# Shaping a Minibinder Against a Bacterial GST Domain

Our target is a bacterial protein containing a glutathione S-transferase (GST) C-terminal domain. The site is a mostly helical surface, with nonpolar and aromatic side chains set among charged ones.

Target sequence: MERYHLQEWLNFITAELHKQFSPLFQSTTPAEYKETLKEKIGQRFDWVGHQLKGKDYLMGSTFTVADAYLFTMLTWTKHVGIDLARWPVLTAYQARVAARPKVREAMIAEGLIKQSDRVTA

Starting minibinder, 92 residues: HDEEERELARLLLLLAIVIYVLQAVYRGARRAGAGDPRYLRYLYRLLLRALKRAAEEFGISRHQRRHYRLILRIIFAEFLSDVEERERRRRQ

Structure prediction before any mutation:
Amino acid sequence: MERYHLQEWLNFITAELHKQFSPLFQSTTPAEYKETLKEKIGQRFDWVGHQLKGKDYLMGSTFTVADAYLFTMLTWTKHVGIDLARWPVLTAYQARVAARPKVREAMIAEGLIKQSDRVTA
Amino acid sequence: HDEEERELARLLLLLAIVIYVLQAVYRGARRAGAGDPRYLRYLYRLLLRALKRAAEEFGISRHQRRHYRLILRIIFAEFLSDVEERERRRRQ
Repeated sequence: MERYHLQEWLNFITAELHKQFSPLFQSTTPAEYKETLKEKIGQRFDWVGHQLKGKDYLMGSTFTVADAYLFTMLTWTKHVGIDLARWPVLTAYQARVAARPKVREAMIAEGLIKQSDRVTA
Repeated sequence: HDEEERELARLLLLLAIVIYVLQAVYRGARRAGAGDPRYLRYLYRLLLRALKRAAEEFGISRHQRRHYRLILRIIFAEFLSDVEERERRRRQ
């Protein structure tokens, strides 16, 4: 195992990203609190982006369940008003994972992207 | 406070179950390299039903459940494809 074991990545994504996203989906969460949460998520994105430098995926060259989880969290950013373009490493990572044929297939099956964007296969 | 803590605990428990299952499937597919694809599809369907029941029982929203389902779909799509390809190549 490298610096970060798979379980440590899964725990980080759960506690530091997923938990902070949940209140952003609720209309009753006060606006000032939502801004605080976005700042905290942004700090976590800074750190994740740094860890991904020089790596295709969280564990290196191998796609793992941690990447499926992180990718799912990144798809939430547009729904809560976080502009992922602020983090070029994460933007490139998201595109890299989204380009995987099986990830694209899963996104279509969940109705998150359209089949019509599949011009070449 | 107490309700938010209980909701968080349910979410963490459900994620722990999903993560545990995904790790087991991932390790099995890598280790065996030859796991029966039909058995893996059966496990996948069983886990989707278990996720649905757990989400409803623990009060996880329909929106959040959809995203947990996405995690499972990605992992099984990635694992099953690799297992089926390795099996096809070994049988040739």

Every structure and binding effect here comes from computation, not experiment. Each mutant is compared with the parent, meaning the best design so far.

## The binder's first and third helices

Our starting design has no reliable placement on the target, so its residues have no contacts to report. Does L22M with R66N strengthen or weaken the predicted complex? It does neither, and the parent stays. The binder's Met22 finds no lasting partner, and its Asn66 only grazes the target's Glu110.

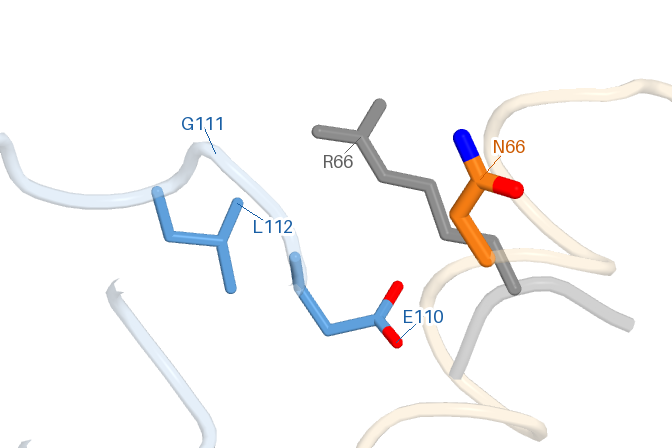
R66N near the target's Glu110, Gly111 and Leu112, with the old side chain gray, the new one orange and target residues blue. Throughout, dashed lines are the polar contacts of just the one model drawn; a bond that most other predictions lack is treated as absent in the text.

For predicted binding, is R73Y, in the third helix, an upgrade or a downgrade? A downgrade. Trading a positive charge for an aromatic ring leaves the binder unplaced, so contacts cannot tell us why.

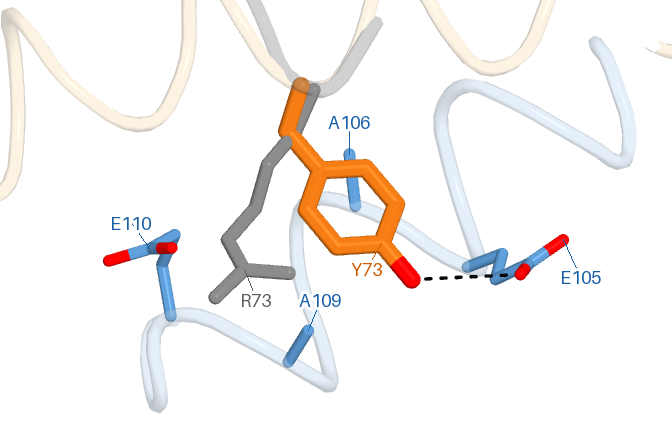
R73Y near the target's Glu105, Ala106, Ala109 and Glu110.

Give me a call on R30K with I74L, conservative substitutions in the first and third helices: keep, cut, or indifferent? Cut; predicted binding worsens. Again there is no trustworthy placement to interpret.

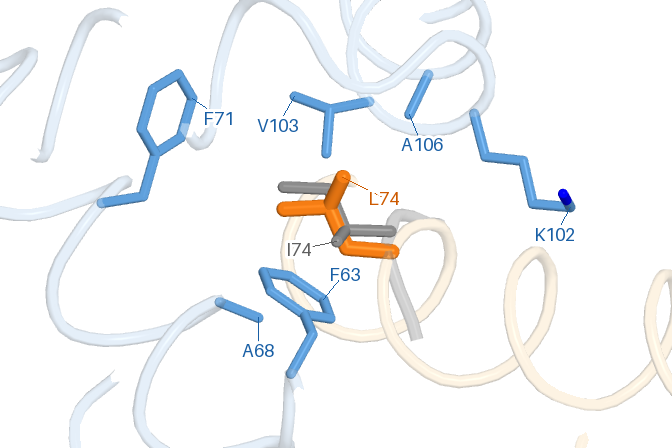
I74L near the target's Phe63, Ala68, Phe71 and Val103.

What about L8F with H63I, in the same two helices: do they strengthen or weaken the modelled complex? They strengthen it, and both enter the parent. The binder now has a defined placement, with its Phe8 against the target's Ser22 and its Ile63 against the target's His79. Added nonpolar surface may help seat the helices, though we cannot divide the credit.

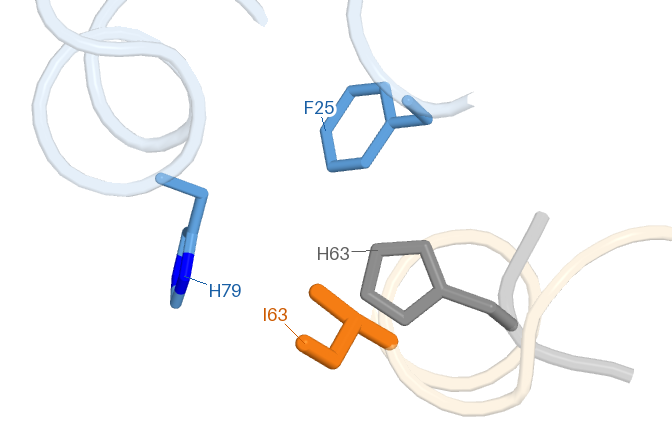
H63I near the target's Phe25 and His79.

The binder's Ala77 rests against the target's Lys102. Is A77L an upgrade or a downgrade in predicted binding? An upgrade, and we carry it forward. Leucine reaches the target's Glu105 and Ala106 as well as Lys102. Even charged residues have nonpolar stems, and the longer side chain probably covers them better.

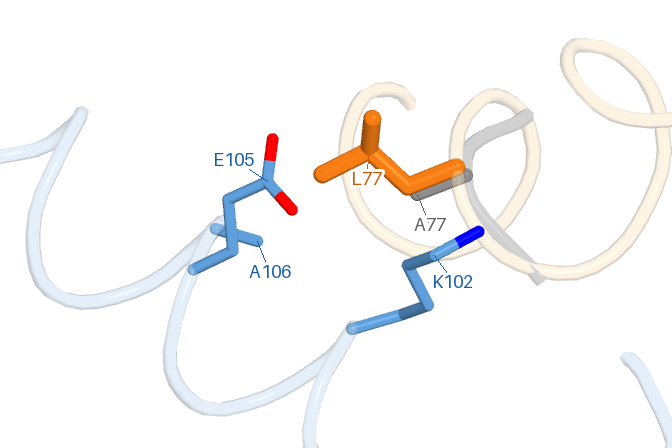
A77L beside the target's Lys102, Glu105 and Ala106.

## Across the contact face

Now take L12R, A29V, I60S and Q64E together. The binder's Leu12 touches the target's His18 and Lys19, its Gln64 meets the target's Phe25 and Trp76, and its Ala29 and Ile60 have no regular partners. Keep, cut, or indifferent? Cut; predicted binding worsens. Glu64 retains its neighbours, but Arg12 loses them, and the first helix also releases the target's Gln7, Val65 and Tyr69, despite a new contact from Phe8. Arginine near the target's positive Lys19 is a plausible but unproven culprit.

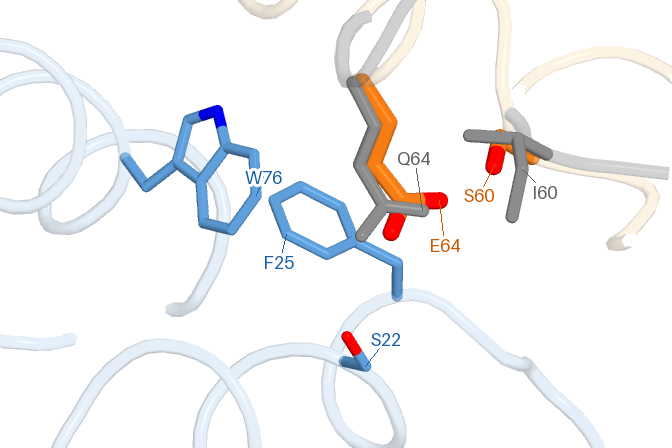
Q64E and I60S, with the target's Ser22, Phe25 and Trp76.

Consider I63V, R69L, R73K and E78Y. The binder's Ile63 touches the target's His79, its Arg69 and Arg73 form salt bridges to the target's Glu110, and its Glu78 forms one to the target's Arg100. Does this set strengthen or weaken the computed complex? Neither, so the parent stands. Those salt bridges vanish and some first-helix contacts go, but Tyr78 packs against and hydrogen-bonds to Arg100, while Val63 adds the target's Phe25. Gains may offset losses.

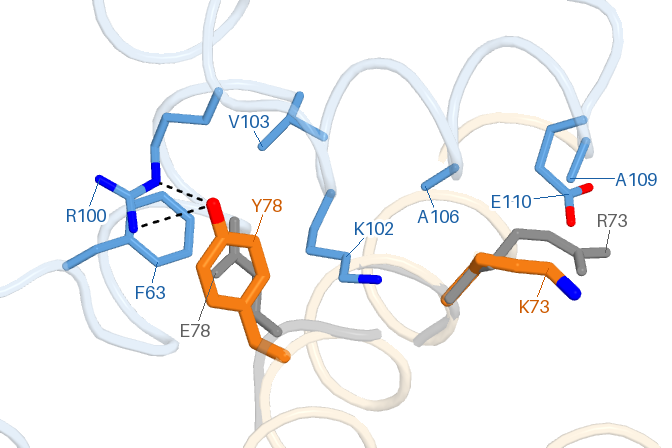
E78Y and R73K, with the target's Phe63, Arg100, Lys102 and Glu110.

Next come R27Y, S61N, Q64T and L77D. The binder's Arg27 and Ser61 skim the target's Leu6 and Phe25, respectively; its Gln64 lies on Phe25 and Trp76, and its Leu77 on Lys102, Glu105 and Ala106. For predicted binding, upgrade or downgrade? A large downgrade, with no dependable placement left. A short, negative aspartate seems ill suited to leucine's spot beside the target's Glu105, but the other substitutions may share the blame.

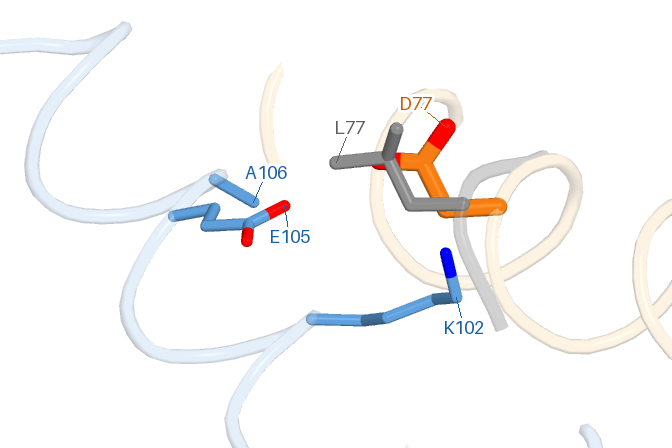
L77D near the target's Lys102, Glu105 and Ala106.

Neither Leu14 nor Val25 of the binder steadily touches the target. What is your call on L14F with V25F? Keep both; predicted binding improves. The new rings make no lasting target contact either. Elsewhere, the binder's Phe8 gains the target's Lys19 and its Ile75 gains Ala68, while its Phe79 leaves the target's Phe63 and Thr64. The effect may be indirect, through the binder's own packing.

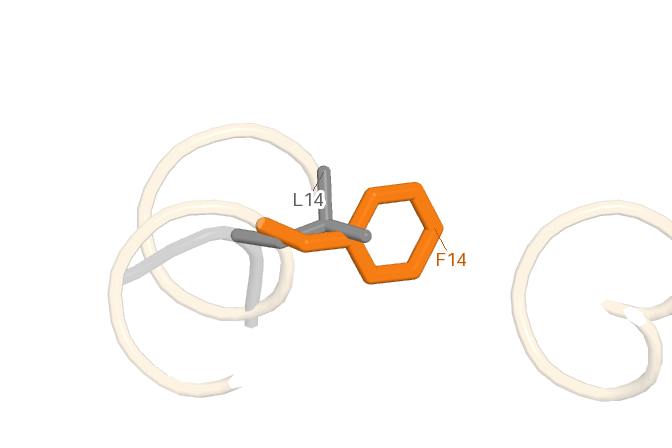
L14F, with no target residue close enough to draw.

## The target's surface from Phe63 to Leu112

The binder's Leu70 nestles among the target's Ala106, Met107, Glu110 and Leu112. Does L70H strengthen or weaken the predicted complex? It weakens it greatly, and the placement becomes uncertain. A polar ring probably suits this largely nonpolar pocket poorly.

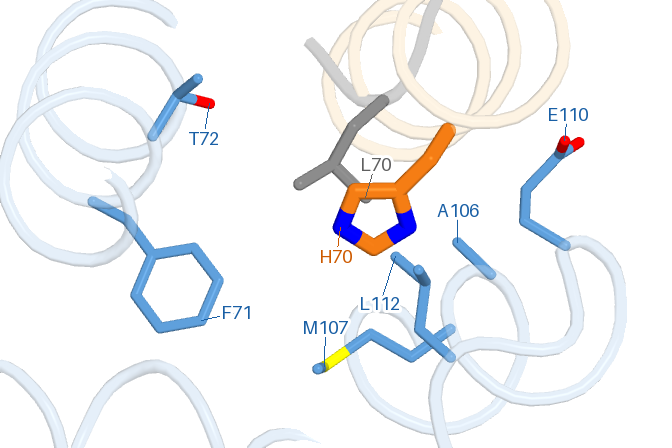
L70H among the target's Ala106, Met107, Glu110 and Leu112.

Now try R73K with L77E. The binder's Arg73 touches the target's Ala106 and Ala109 and pairs with its Glu110, while Leu77 spans the target's Lys102, Glu105 and Ala106. Upgrade or downgrade for modelled binding? A steep downgrade. Lys73 keeps only Ala106. Glu77 gains a salt bridge to Lys102 but loses packing and sits near the like charge of Glu105. Since R73K appeared earlier in a neutral mutant, suspicion leans toward Glu77.

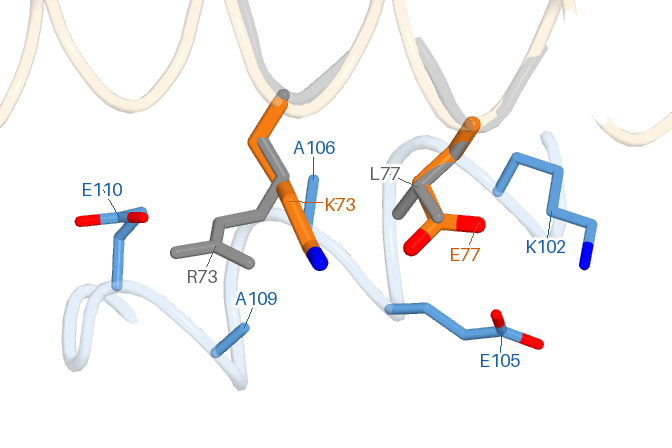
R73K and L77E, with the target's Lys102, Glu105, Ala106, Ala109 and Glu110.

The binder's Ile19 contacts the target's Leu10, Val65 and Tyr69, and its Ile74 contacts the target's Phe63, Ala68, Phe71 and Val103. Keep, cut, or indifferent on I19M with I74K? Cut; predicted binding worsens sharply, and no reliable placement survives. Burying lysine's charge among nonpolar residues is the likelier problem, although methionine is not tested alone.

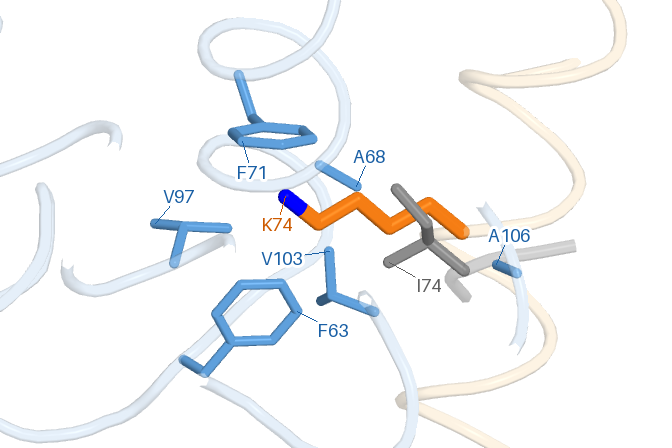
I74K, laid onto the parent's placement, near the target's Phe63, Ala68, Phe71 and Val103.

Return to the binder's Leu77, against the target's Lys102, Glu105 and Ala106. Does its isomer, in L77I, strengthen or weaken the computed complex? It weakens it greatly. Isoleucine misses Glu105, and contacts with the target's Lys19, Ala68 and Phe71 disappear elsewhere. Branching next to the backbone may spoil the fit, so hydrophobicity alone seems insufficient.

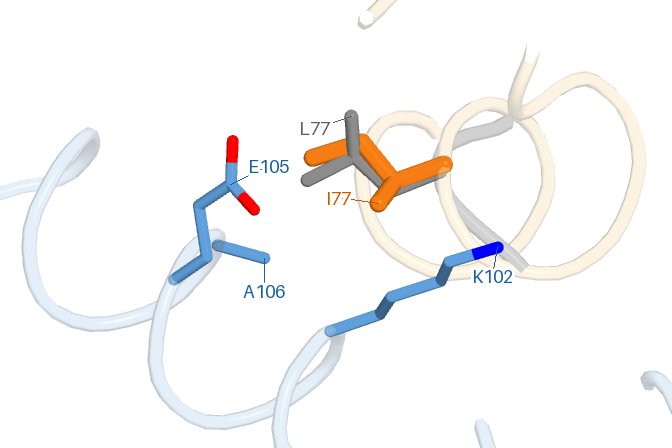
L77I beside the target's Lys102, Glu105 and Ala106.

The binder's Arg66 touches the target's Leu112 and hydrogen-bonds to the backbone of its Glu110, next to the pocket holding Leu70. Is R66K with L70Y a predicted upgrade or downgrade? A severe downgrade, leaving the binder without a settled placement. Tyrosine may be too bulky for the pocket, consistent with the histidine result, though losing arginine could also matter.

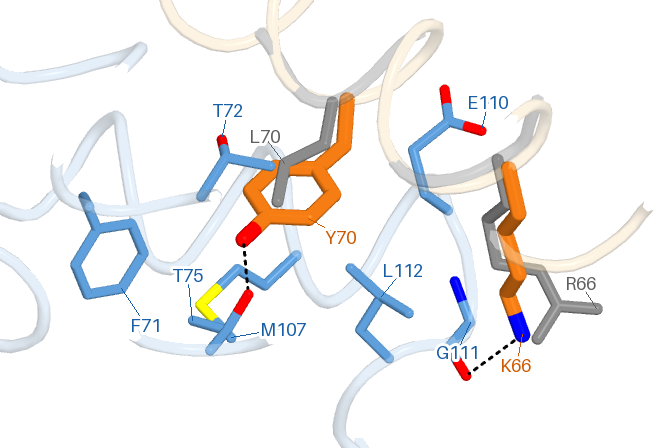
L70Y and R66K, with the target's Phe71, Thr72, Met107, Glu110 and Leu112.

The binder's Phe79 leans on the target's Val65. Your call on F79D? Cut; predicted binding falls steeply. Aspartate holds no target contact, and its charge may be unwelcome beside this nonpolar patch or within the binder's helix.

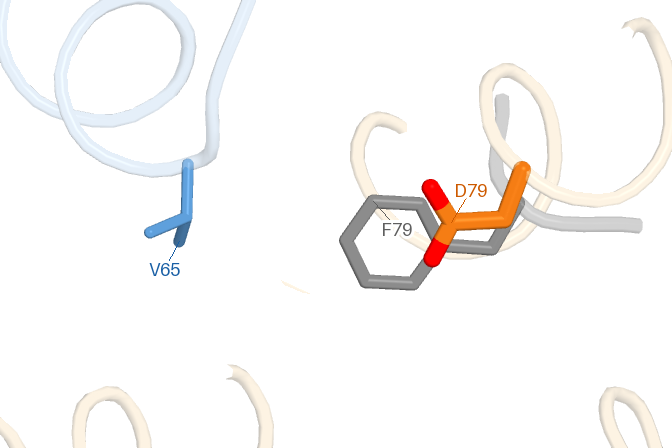
F79D near the target's Val65.

## The target's polar face and the interface margins

Take E4A, V18L, I19Q and Q64E. The binder's Glu4 and Val18 have no steady target partners; its Ile19 touches the target's Leu10, Val65 and Tyr69, and its Gln64 touches Phe25 and Trp76. Do these strengthen or weaken the predicted complex? They strengthen it, and all four stay.

Gln19 hydrogen-bonds to the target's Asn11 and Thr14, and Glu64 to its Ser22. Leu18 brushes the target's His18 and Tyr69, Ala4 remains free, and packing shifts elsewhere. Matching polar partners probably helps, but no substitution is isolated, and Q64E also appeared in a poorer mutant.

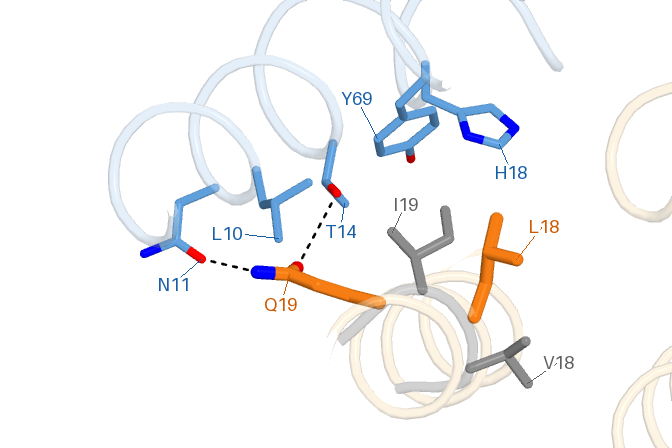
I19Q and V18L, with the old binder laid onto the new placement, near the target's Leu10, Asn11, Thr14, His18 and Tyr69.

Ala55, in the binder's second helix, makes no lasting target contact. For modelled binding, is A55R an upgrade or a downgrade? A large downgrade. Arginine makes none either, and the mixed gains and losses elsewhere do not clearly explain the drop. Its bulk might disturb the binder's fold.

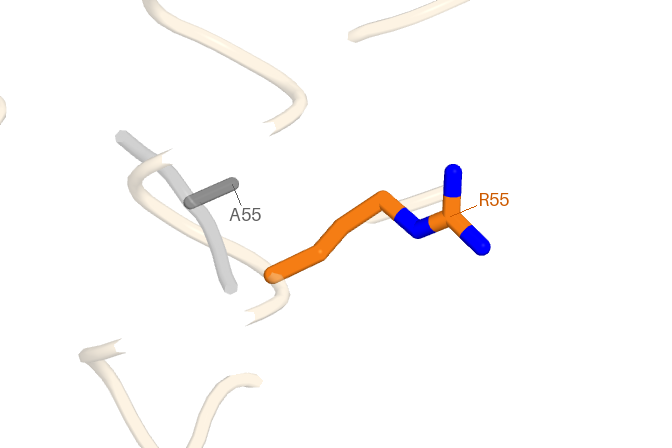
A55R, with no target residue close enough to draw.

In the current parent, the binder's Phe79 no longer steadily touches the target. Keep, cut, or indifferent on F79A? Keep; predicted binding improves. Alanine adds no contact, and the binder's Ile75 loses the target's Ala68, so contacts offer no explanation. The ring appears dispensable here, suggesting that aspartate itself caused the earlier trouble, albeit in a different parent.

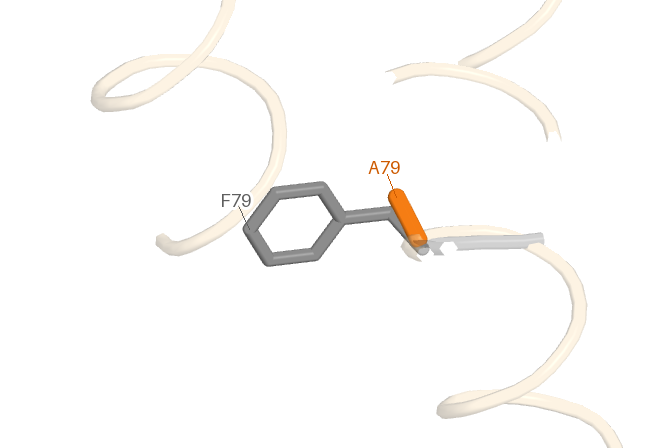
F79A, with no target residue close enough to draw.

The binder's His67 touches the target's Thr72, Trp76 and Leu112 and hydrogen-bonds to Trp76. Does H67G strengthen or weaken the computed complex? It strengthens it, and we keep it. Glycine hardly contacts the target, but the binder's Ile63 gains the target's Trp76 and His79. The binder's Glu64 also takes over from its Tyr68 in hydrogen-bonding to the target's His18. Removing the side chain may let its neighbours settle more favorably.

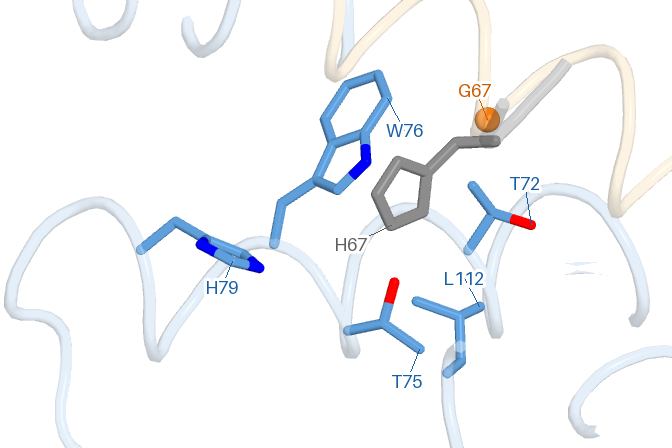
H67G near the target's Thr72, Trp76, His79 and Leu112.

## The whole interface

This last mutant is the best overall. It has a confidently modelled interface and is predicted to bind far better than the start.

Final sequence: HDEAEREFARLLLFLAILQYVLQAFYRGARRAGAGDPRYLRYLYRLLLRALKRAAEEFGISRIERRGYRLILRIIFLEALSDVEERERRRRQ

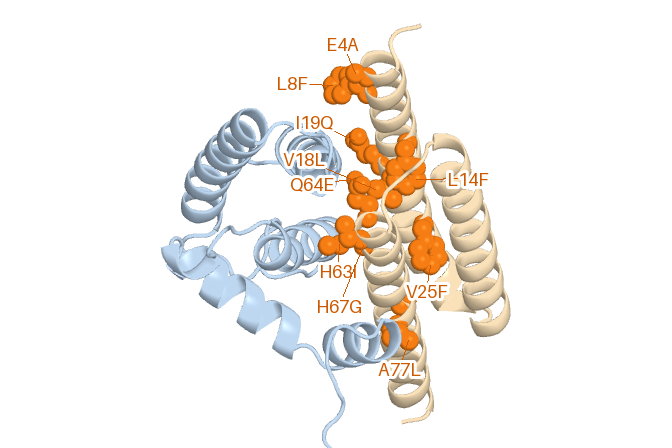
The final complex, with the target pale blue, the binder pale orange and side chains that differ from the start as orange spheres.

So what does this target want? The predictions favor a nonpolar stripe along the binder's third helix: Leu70 against the target's Met107 and Leu112, Ile74 against its Phe63, Ala68 and Val103, and Leu77 across its Lys102, Glu105 and Ala106. The binder's Ile63 meets the target's Trp76 and His79, with glycine favored nearby at binder position 67.

Around that stripe, the models place the binder's Gln19 at the target's Asn11 and its Glu64 at the target's His18 and Ser22. The binder's Phe8, Leu12 and Leu15 cover the target's Lys19. Salt bridges join the binder's Arg69 and Arg73 to the target's Glu110, and its Glu78 to Arg100, though these seem replaceable in combination.

The predictions disfavor rings at binder position 70, isoleucine at 77, aspartate at 79 and arginine at 55. Less certainly, because other substitutions came with them, they disfavor lysine at 74 and acidic residues at 77.